# Designing a minibinder for a bacterial SCP orthologue protein

The target is a bacterial SCP orthologue domain-containing protein from Actinomycetes.

Target sequence: MPDAVDLWLDGGDAPDRATLKAAVKATLASLAERAPGRTVEVRVPPFGAVQCVAGPRHTRGNPPNVIETDARTWLALARGTLTWRDAVHTGAVSASGSRAPEVAALLPLR

Starting binder sequence: MMREYWLRFQEIARELTEGKGLKFKPEHDDEYYAIVVYKEGKSSALAAPENVALYVYGQDGRVRILIEYKGKRFISSSFEEAAEKFREAIKKMQ

Predicted structure:
């Protein structure tokens, strides 16, 4: 059953703030559960951020692996209506660090 | 600090919307403060692309300010820089 976020991503009205925040937090939690770790940080301000992907911890002095994007883009990636390739190509996702693209293999999240 | 910035951004919104066919609505919860600027008679949803949305939030022990309008985002930790961008975005709504 499509929810308010699904309808929005398909061209409908924007959901209210509380619905949007809840959807972002739930999908970020799903990402962290699917690939636990501290190697990559995914930020979706102002609603939340998680760390994910196994590997060595980022240490002081090395560039961090960070993905940052807006809520609509994040939810589109998580729900599978937008591909990682398209999101990066258009600049909708900011990805830095050599390990950040590994998140692409984890998308979409159900 | 976050509430102080939010109140100052509200003063900017009031100045630029009063008498211009625009309105603003402050919102907040336990994690961040927000302001939406919208056209009178239209949706006040923060996520609506036709609206200017401003958020004041914390990240890594710092206060950050996010401004969104028509799919474009601006993030800064500087009140003055964000205020300039907020004014620019509101003026573009006219």
């Amino acid at each position: 059953m499509p929810d308010a976020v699904d309808l929005w991503l398909d061209g409908g009205d924007a959901p209210d703030r509380a619905t949007l925040k809840a959807a972002v937090k739930a999908t970020l939690a799903s990402l962290a559960e699917r690939a636990p770790g501290r190697t990559v940080e995914v930020r979706v301000p102002p609603f939340g951020a998680v760390q994910c992907v196994a590997g060595p911890r980022h240490t002081r002095g090395n560039p961090p692996n960070v993905i940052e994007t807006d809520a609509r883009t994040w939810l589109a990636l998580a729900r599978g209506t937008l591909t990682w390739r398209d999101a990066v190509h258009t600049g909708a996702v900011s990805a830095s660090g050599s390990r950040a693209p590994e998140v692409a293999a984890l998308l979409p999240l159900r | 600090m976050m509430r102080e910035y939010w109140l100052r951004f509200q003063e900017i919104a009031r100045e630029l919307t009063e008498g211009k066919g625009l309105k603003f609505k402050p919102e907040h919860d336990d994690e961040y403060y927000a302001i939406v600027v919208y056209k009178e008679g239209k949706s006040s949803a923060l996520a609506a692309p036709e609206n200017v949305a401003l958020y004041v939030y914390g990240q890594d022990g710092r206060v950050r300010i996010l401004i969104e309008y028509k799919g474009k985002r601006f993030i800064s930790s500087s009140f003055e820089e964000a205020a300039e961008k907020f004014r620019e975005a509101i003026k573009k709504m006219q």

All structures and binding effects described here are computed, and none has been measured.

## 1. What does E31W do to the starting binder?

Predicted affinity is much lower, so the starting design stays the baseline. In a binder loop, E31 forms salt bridges with target K21 and K25. With tryptophan there, the candidate has no reliable placement, plausibly because a bulky, neutral ring cannot pair with those lysines.

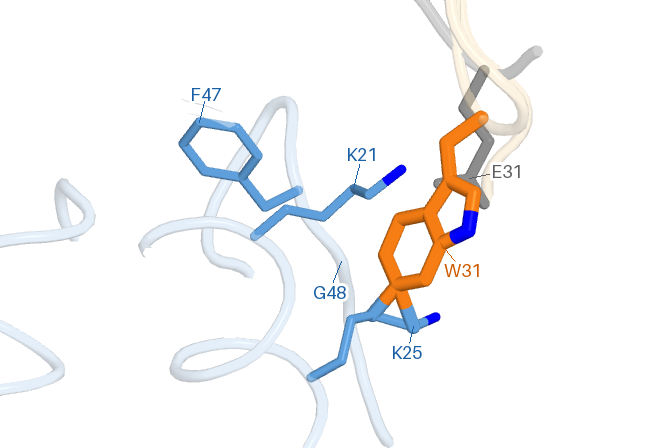
E31W is shown near target K21, K25 and F47, with the old side chain gray, the new one orange and target residues blue. Each close-up shows one of several predicted models, with close polar atoms joined by dashes; the description keeps to bonds found in a majority of the models.

## 2. How does Q59N fare in the third strand?

This candidate is a poorer predicted binder. Binder Q59 rests against target R43, whereas the shorter asparagine holds no lasting contact. Salt bridges from binder D30 to target K21 and from binder D60 to target R43 also disappear, though which loss matters is unclear.

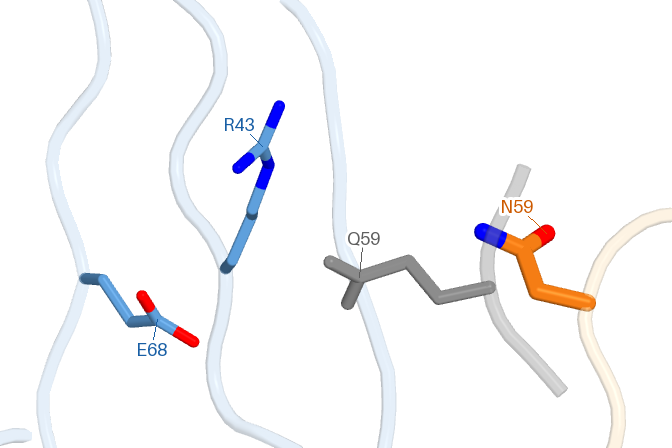
Q59N appears with target R43 and E68.

## 3. What follows from Y55L?

It is expected to reduce affinity sharply. Binder Y55, in the third strand, lies against target P46, and the leucine version cannot be placed with confidence. Aromatic rings stack well on proline, and leucine probably lacks the flat face this spot favors.

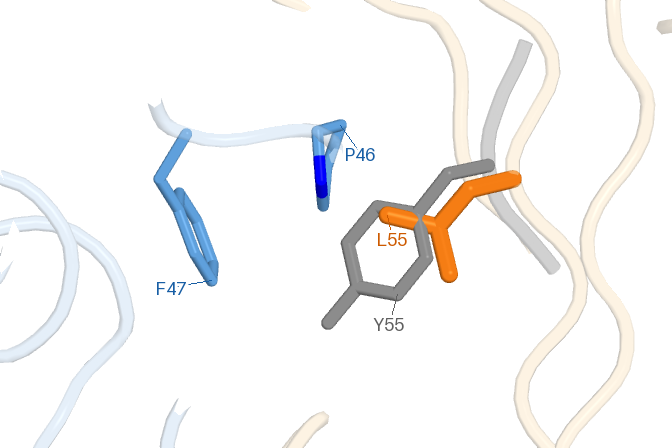
Y55L is drawn beside target P46 and F47.

## 4. Does Y32W change predicted binding?

Predicted binding is reduced. Binder loop residue Y32 hydrogen-bonds to target R17 and nestles against target R17, P46 and F47. Tryptophan leaves the binding mode uncertain, perhaps because it adds bulk and removes the oxygen that engages the arginine.

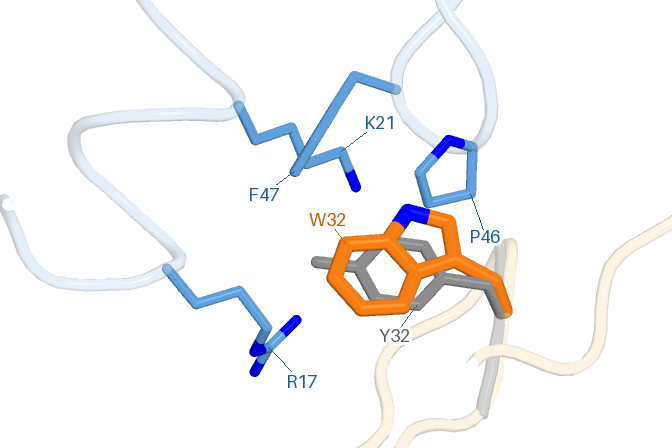
Y32W is shown among target R17, K21, P46 and F47.

## 5. What happens with L46P?

Predicted affinity is higher, and this candidate becomes the baseline. Like leucine, the binder's new proline touches target R17. Binder A45 now meets target A14 and binder Y32 meets target K21, while binder D30 loses its salt bridge to that lysine. Proline may stiffen its loop in a useful shape.

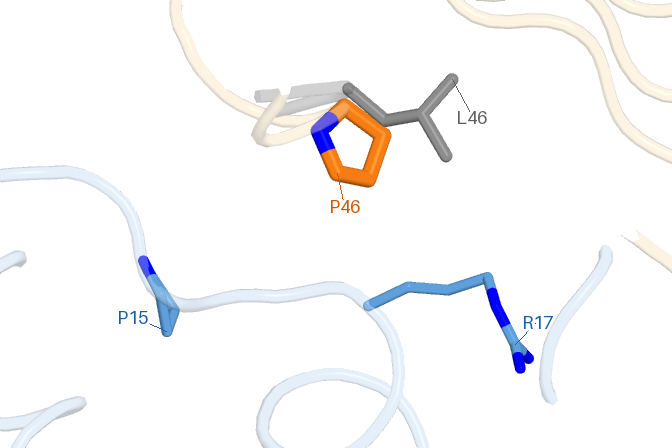
L46P appears beside target P15 and R17.

## 6. How does A47V compare with the baseline?

It is a far poorer predicted binder. Binder loop residue A47 contacts target W8, and valine reaches target A14 and L20 as well. The extra contact does not explain the drop, although branching so near the backbone may strain the fit.

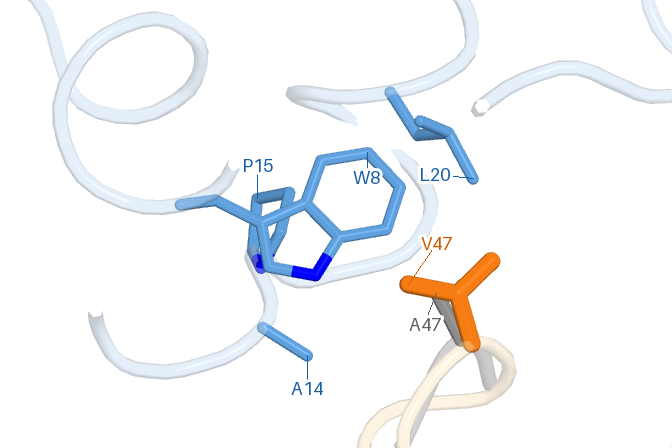
A47V is drawn with target W8, A14 and L20.

## 7. What does D29Y/R73K do?

Predicted binding is greatly reduced, and no dependable complex emerges. In the baseline, binder loop residue D29 forms salt bridges with target R17 and K21, while binder R73, in the fifth strand, leans on target T69 and D70. Losing the acid is a plausible cause, but the mutations cannot be separated.

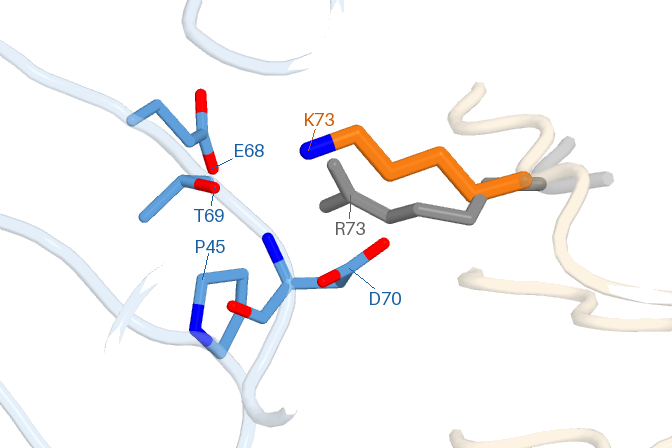
R73K is shown near target P45, T69 and D70.

## 8. What about D29T/Q59F?

Predicted affinity is much lower, with no trustworthy placement. Threonine cannot keep binder D29's salt bridges to target R17 and K21, and phenylalanine puts a large ring where binder Q59 meets target R43. Either mutation, or both, could be responsible.

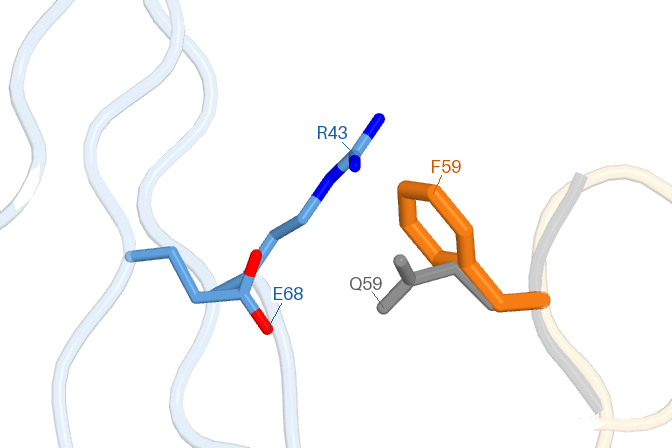
Q59F, overlaid on the earlier design's pose, appears with target R43 and E68.

## 9. How does E27P/A47V turn out?

The pair is expected to reduce affinity greatly, and the docking is uncertain. Proline removes binder E27's salt bridge to target R17 and may distort the first strand. A47V, beside target W8, is very costly alone, so proline's share is unknown.

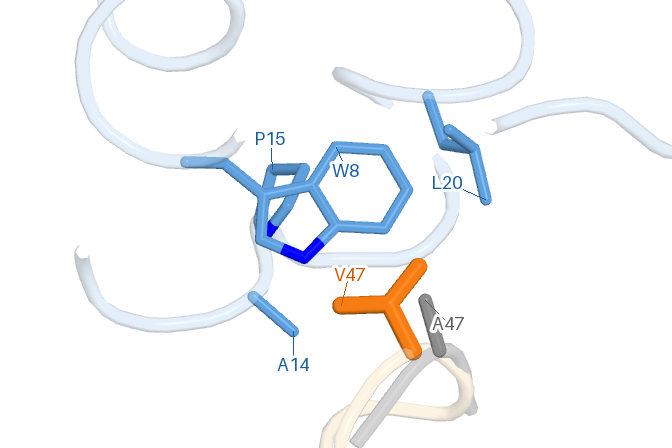
A47V, laid onto the earlier design's pose, is shown with target W8, A14 and L20.

## 10. Does D29E make a difference?

Predicted affinity is lower. Glutamate keeps the salt bridges to target R17 and K21 and also presses against both, but binder Y32 loses touch with that lysine. Since charge is preserved, the shorter aspartate seems to fit this loop better.

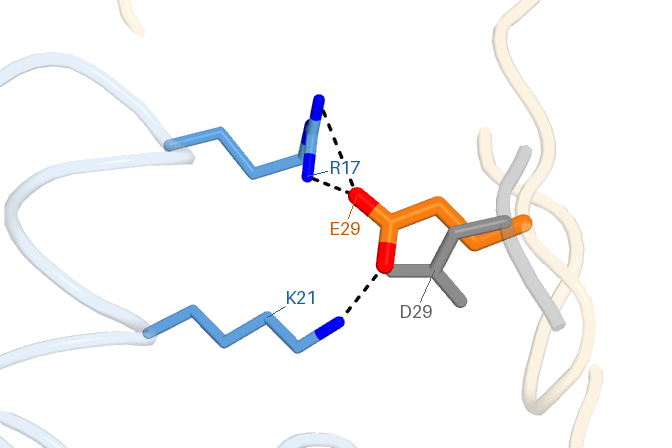
D29E is drawn with target R17 and K21.

## 11. What is the effect of E31I?

Predicted binding is reduced. Isoleucine trades salt bridges to target K21 and K25 for packing against target K21 and F47, and binder Y55 loses its own contact with that phenylalanine. Together with E31W, this suggests that nonpolar surface cannot replace the charge here.

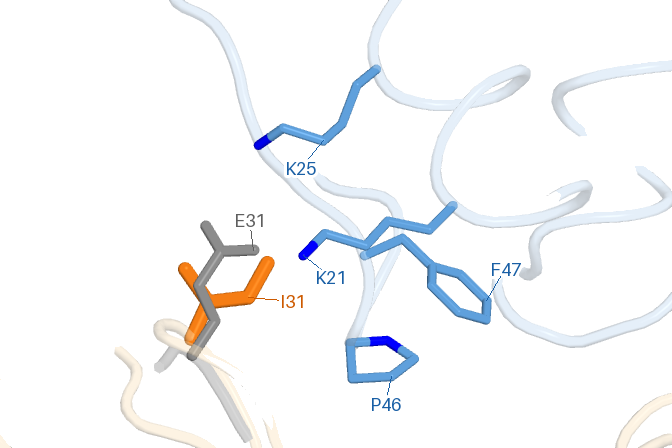
E31I appears near target K21, K25 and F47.

## 12. How does Y32E fare?

It is expected to enhance affinity and joins L46P in the baseline. Glutamate gives up tyrosine's packing against target R17, P46 and F47, but forms salt bridges with target R17 and K21. Elsewhere, binder L66 gains contact with target P45, and binder Q59 eases away from target R43. The basic patch appears to prefer another acid to a ring.

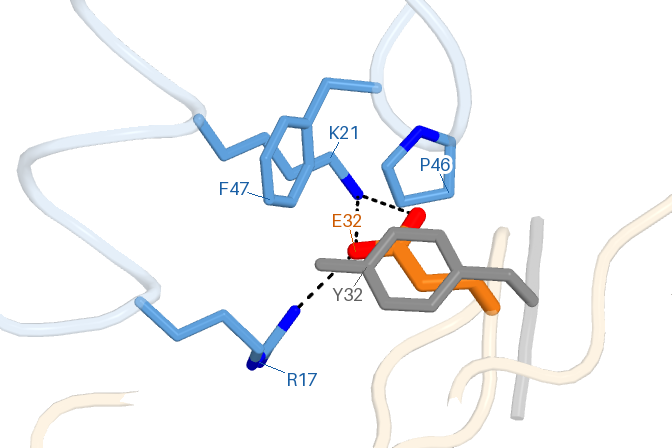
Y32E is shown with target R17, K21, P46 and F47.

## 13. What comes of Y57N?

This candidate is a poorer predicted binder. Binder Y57, in the third strand, covers target P45 and P46, whereas asparagine only grazes the latter. Binder L66 shifts from the first proline to the second, and binder D60 loses its salt bridge to target R43. A small polar side chain probably covers the prolines too poorly.

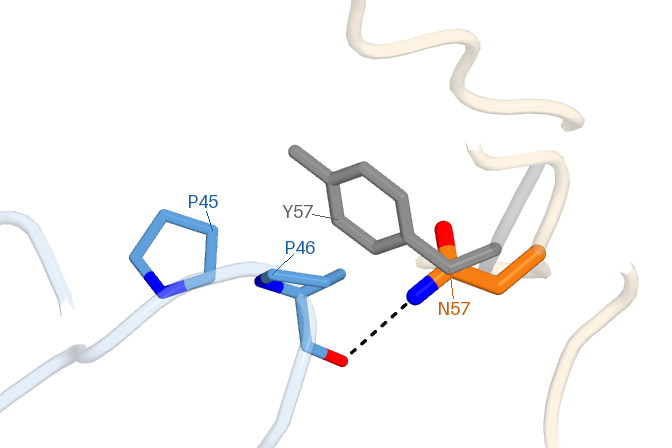
Y57N is drawn beside target P45 and P46.

## 14. Does Y55F matter?

Predicted binding is essentially unchanged, and the baseline keeps tyrosine. Phenylalanine preserves the contacts with target P46 and F47 and adds one with target R17. Set beside Y55L, this suggests that the ring matters and the hydroxyl is dispensable.

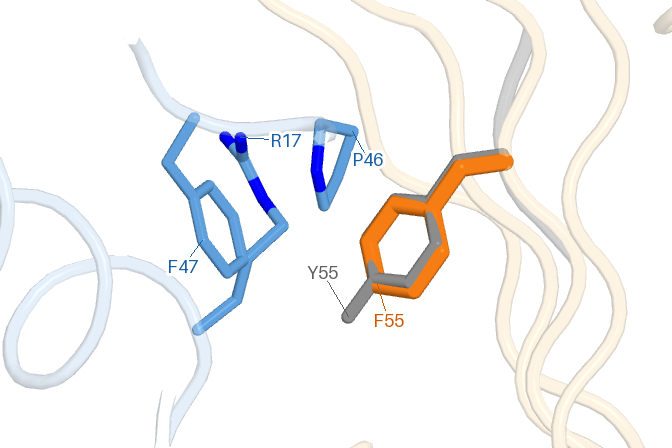
Y55F appears with target R17, P46 and F47.

## 15. What does L66N do in the fourth strand?

Predicted affinity is lower. Binder L66 sits against target P45, while asparagine merely brushes target P45 and P46. Binder R73 gains a hydrogen bond to the backbone of target T69, and binder I75 reaches target P45, but these apparently do not make up for leucine's nonpolar contact.

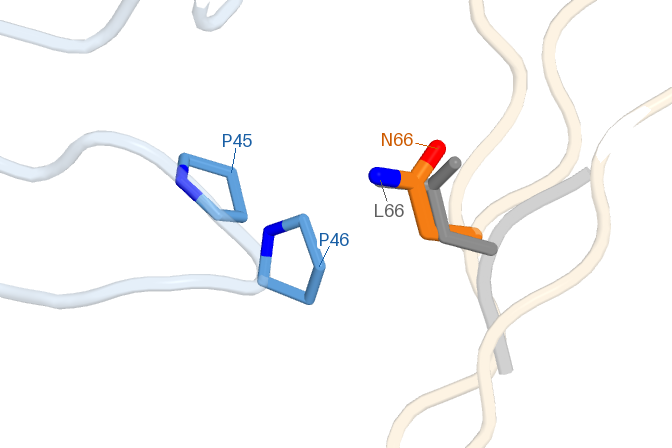
L66N is shown near target P45 and P46.

## 16. How does H28R/Y57M compare?

Predicted binding is reduced. Binder position 28, in the first strand, hardly reaches target R17 either way, and methionine still contacts target P45 and P46. However, packing is lost between binder E32 and target K21, binder P46 and target D16, and binder L66 and target P45. Neither mutation can be singled out.

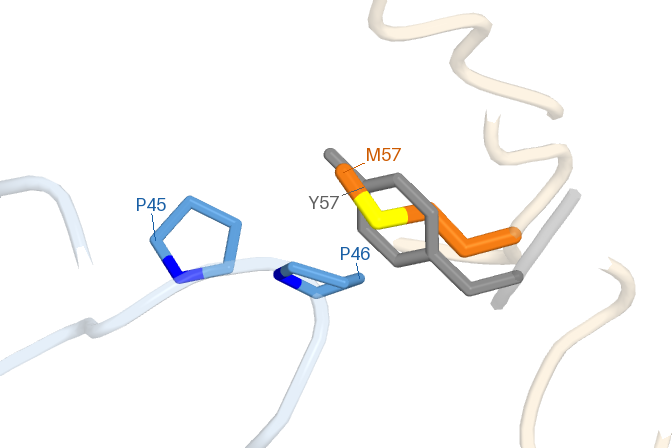
Y57M is drawn with target P45 and P46.

## 17. What happens with A47Q/D60K?

Predicted binding is about unchanged, so neither mutation is kept. Glutamine touches target W8 as alanine does, hinting that valine's problem is shape more than size. At binder loop position 60, lysine swaps a salt bridge with target R43 for one with target E41, while staying near the arginine's like charge. The two mutations could also offset each other.

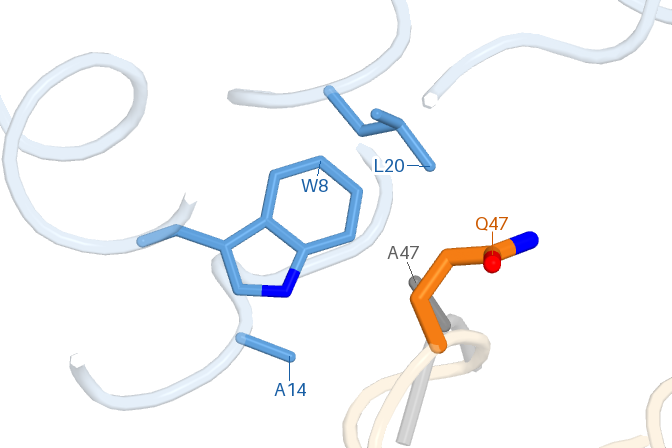
A47Q appears beside target W8, A14 and L20.

## 18. What does Q59A change?

Predicted binding is roughly unchanged, and the baseline stands. Binder Q59 now only skims target R43, so alanine has little to lose. Binder E32 gains contact with target F47, and binder D60's salt bridge to target R43 vanishes, suggesting that this bridge is not essential.

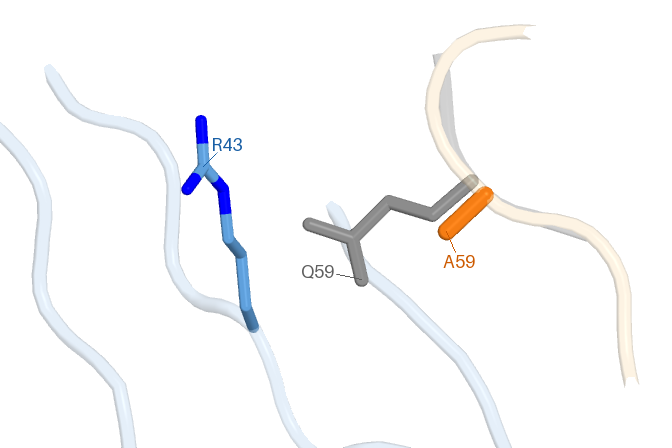
Q59A is shown with target R43.

## 19. How does Q59L/R73M fare?

It is a better predicted binder and becomes the baseline. Leucine settles against target R43, which glutamine scarcely reaches. Methionine keeps arginine's contact with target D70 and adds target P45 and T69. Binder E31, E32 and L66 gain packing against target K21, F47 and P46, respectively, while binder D60 loses its salt bridge to target R43. Broader nonpolar contact may explain the gain, but neither mutation can be credited alone.

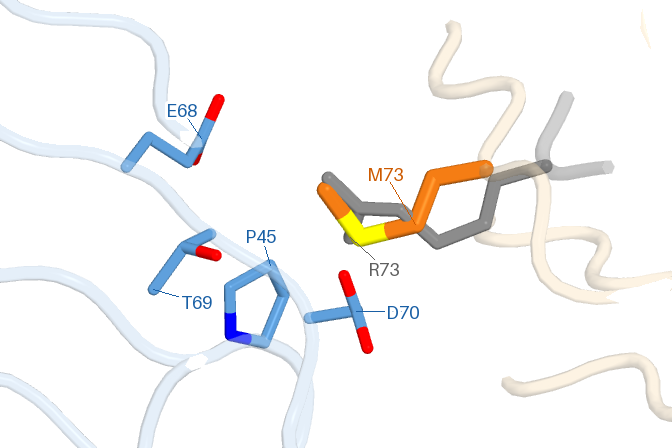
R73M is drawn near target P45, T69 and D70.

## The resulting design

The best design carries Y32E/L46P/Q59L/R73M. It is a far better predicted binder than the start, and its interface is modelled with confidence.

Final binder sequence: MMREYWLRFQEIARELTEGKGLKFKPEHDDEEYAIVVYKEGKSSAPAAPENVALYVYGLDGRVRILIEYKGKMFISSSFEEAAEKFREAIKKMQ

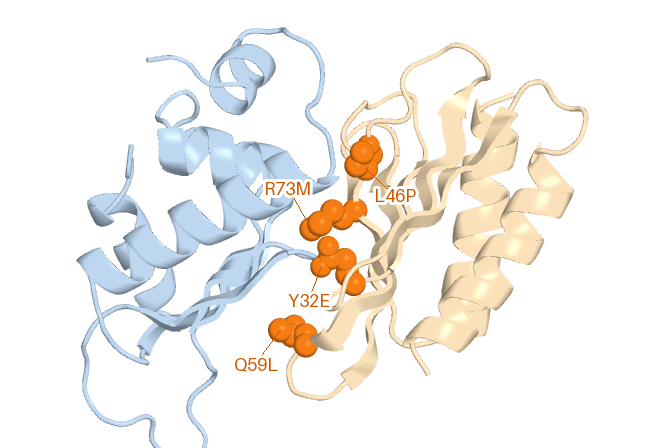
The whole final complex shows the target in pale blue and the binder in pale orange, with the side chains of Y32E/L46P/Q59L/R73M as orange spheres.

## What this target wants from a binder

The predictions favor acids facing the target's helical R17, K21 and K25: glutamate at binder positions 27, 31 and 32, and the shorter aspartate at 29.

They also favor nonpolar cover for the target loop of P45, P46 and F47. The binder supplies this with tyrosine or phenylalanine at 55, tyrosine at 57 and leucine at 66. Binder L59 and M73, favored as a pair, extend the packing across target R43, P45, T69 and D70. Near target R17 and W8, the binder does well with proline at 46 and alanine at 47.

In the binder, the predictions argue against hydrophobic replacements at 31, tryptophan at 32, valine at 47, leucine at 55 and asparagine at 57, 59 or 66. Extra contacts alone are a poor guide, since both A47V and D29E add some and still lower predicted affinity.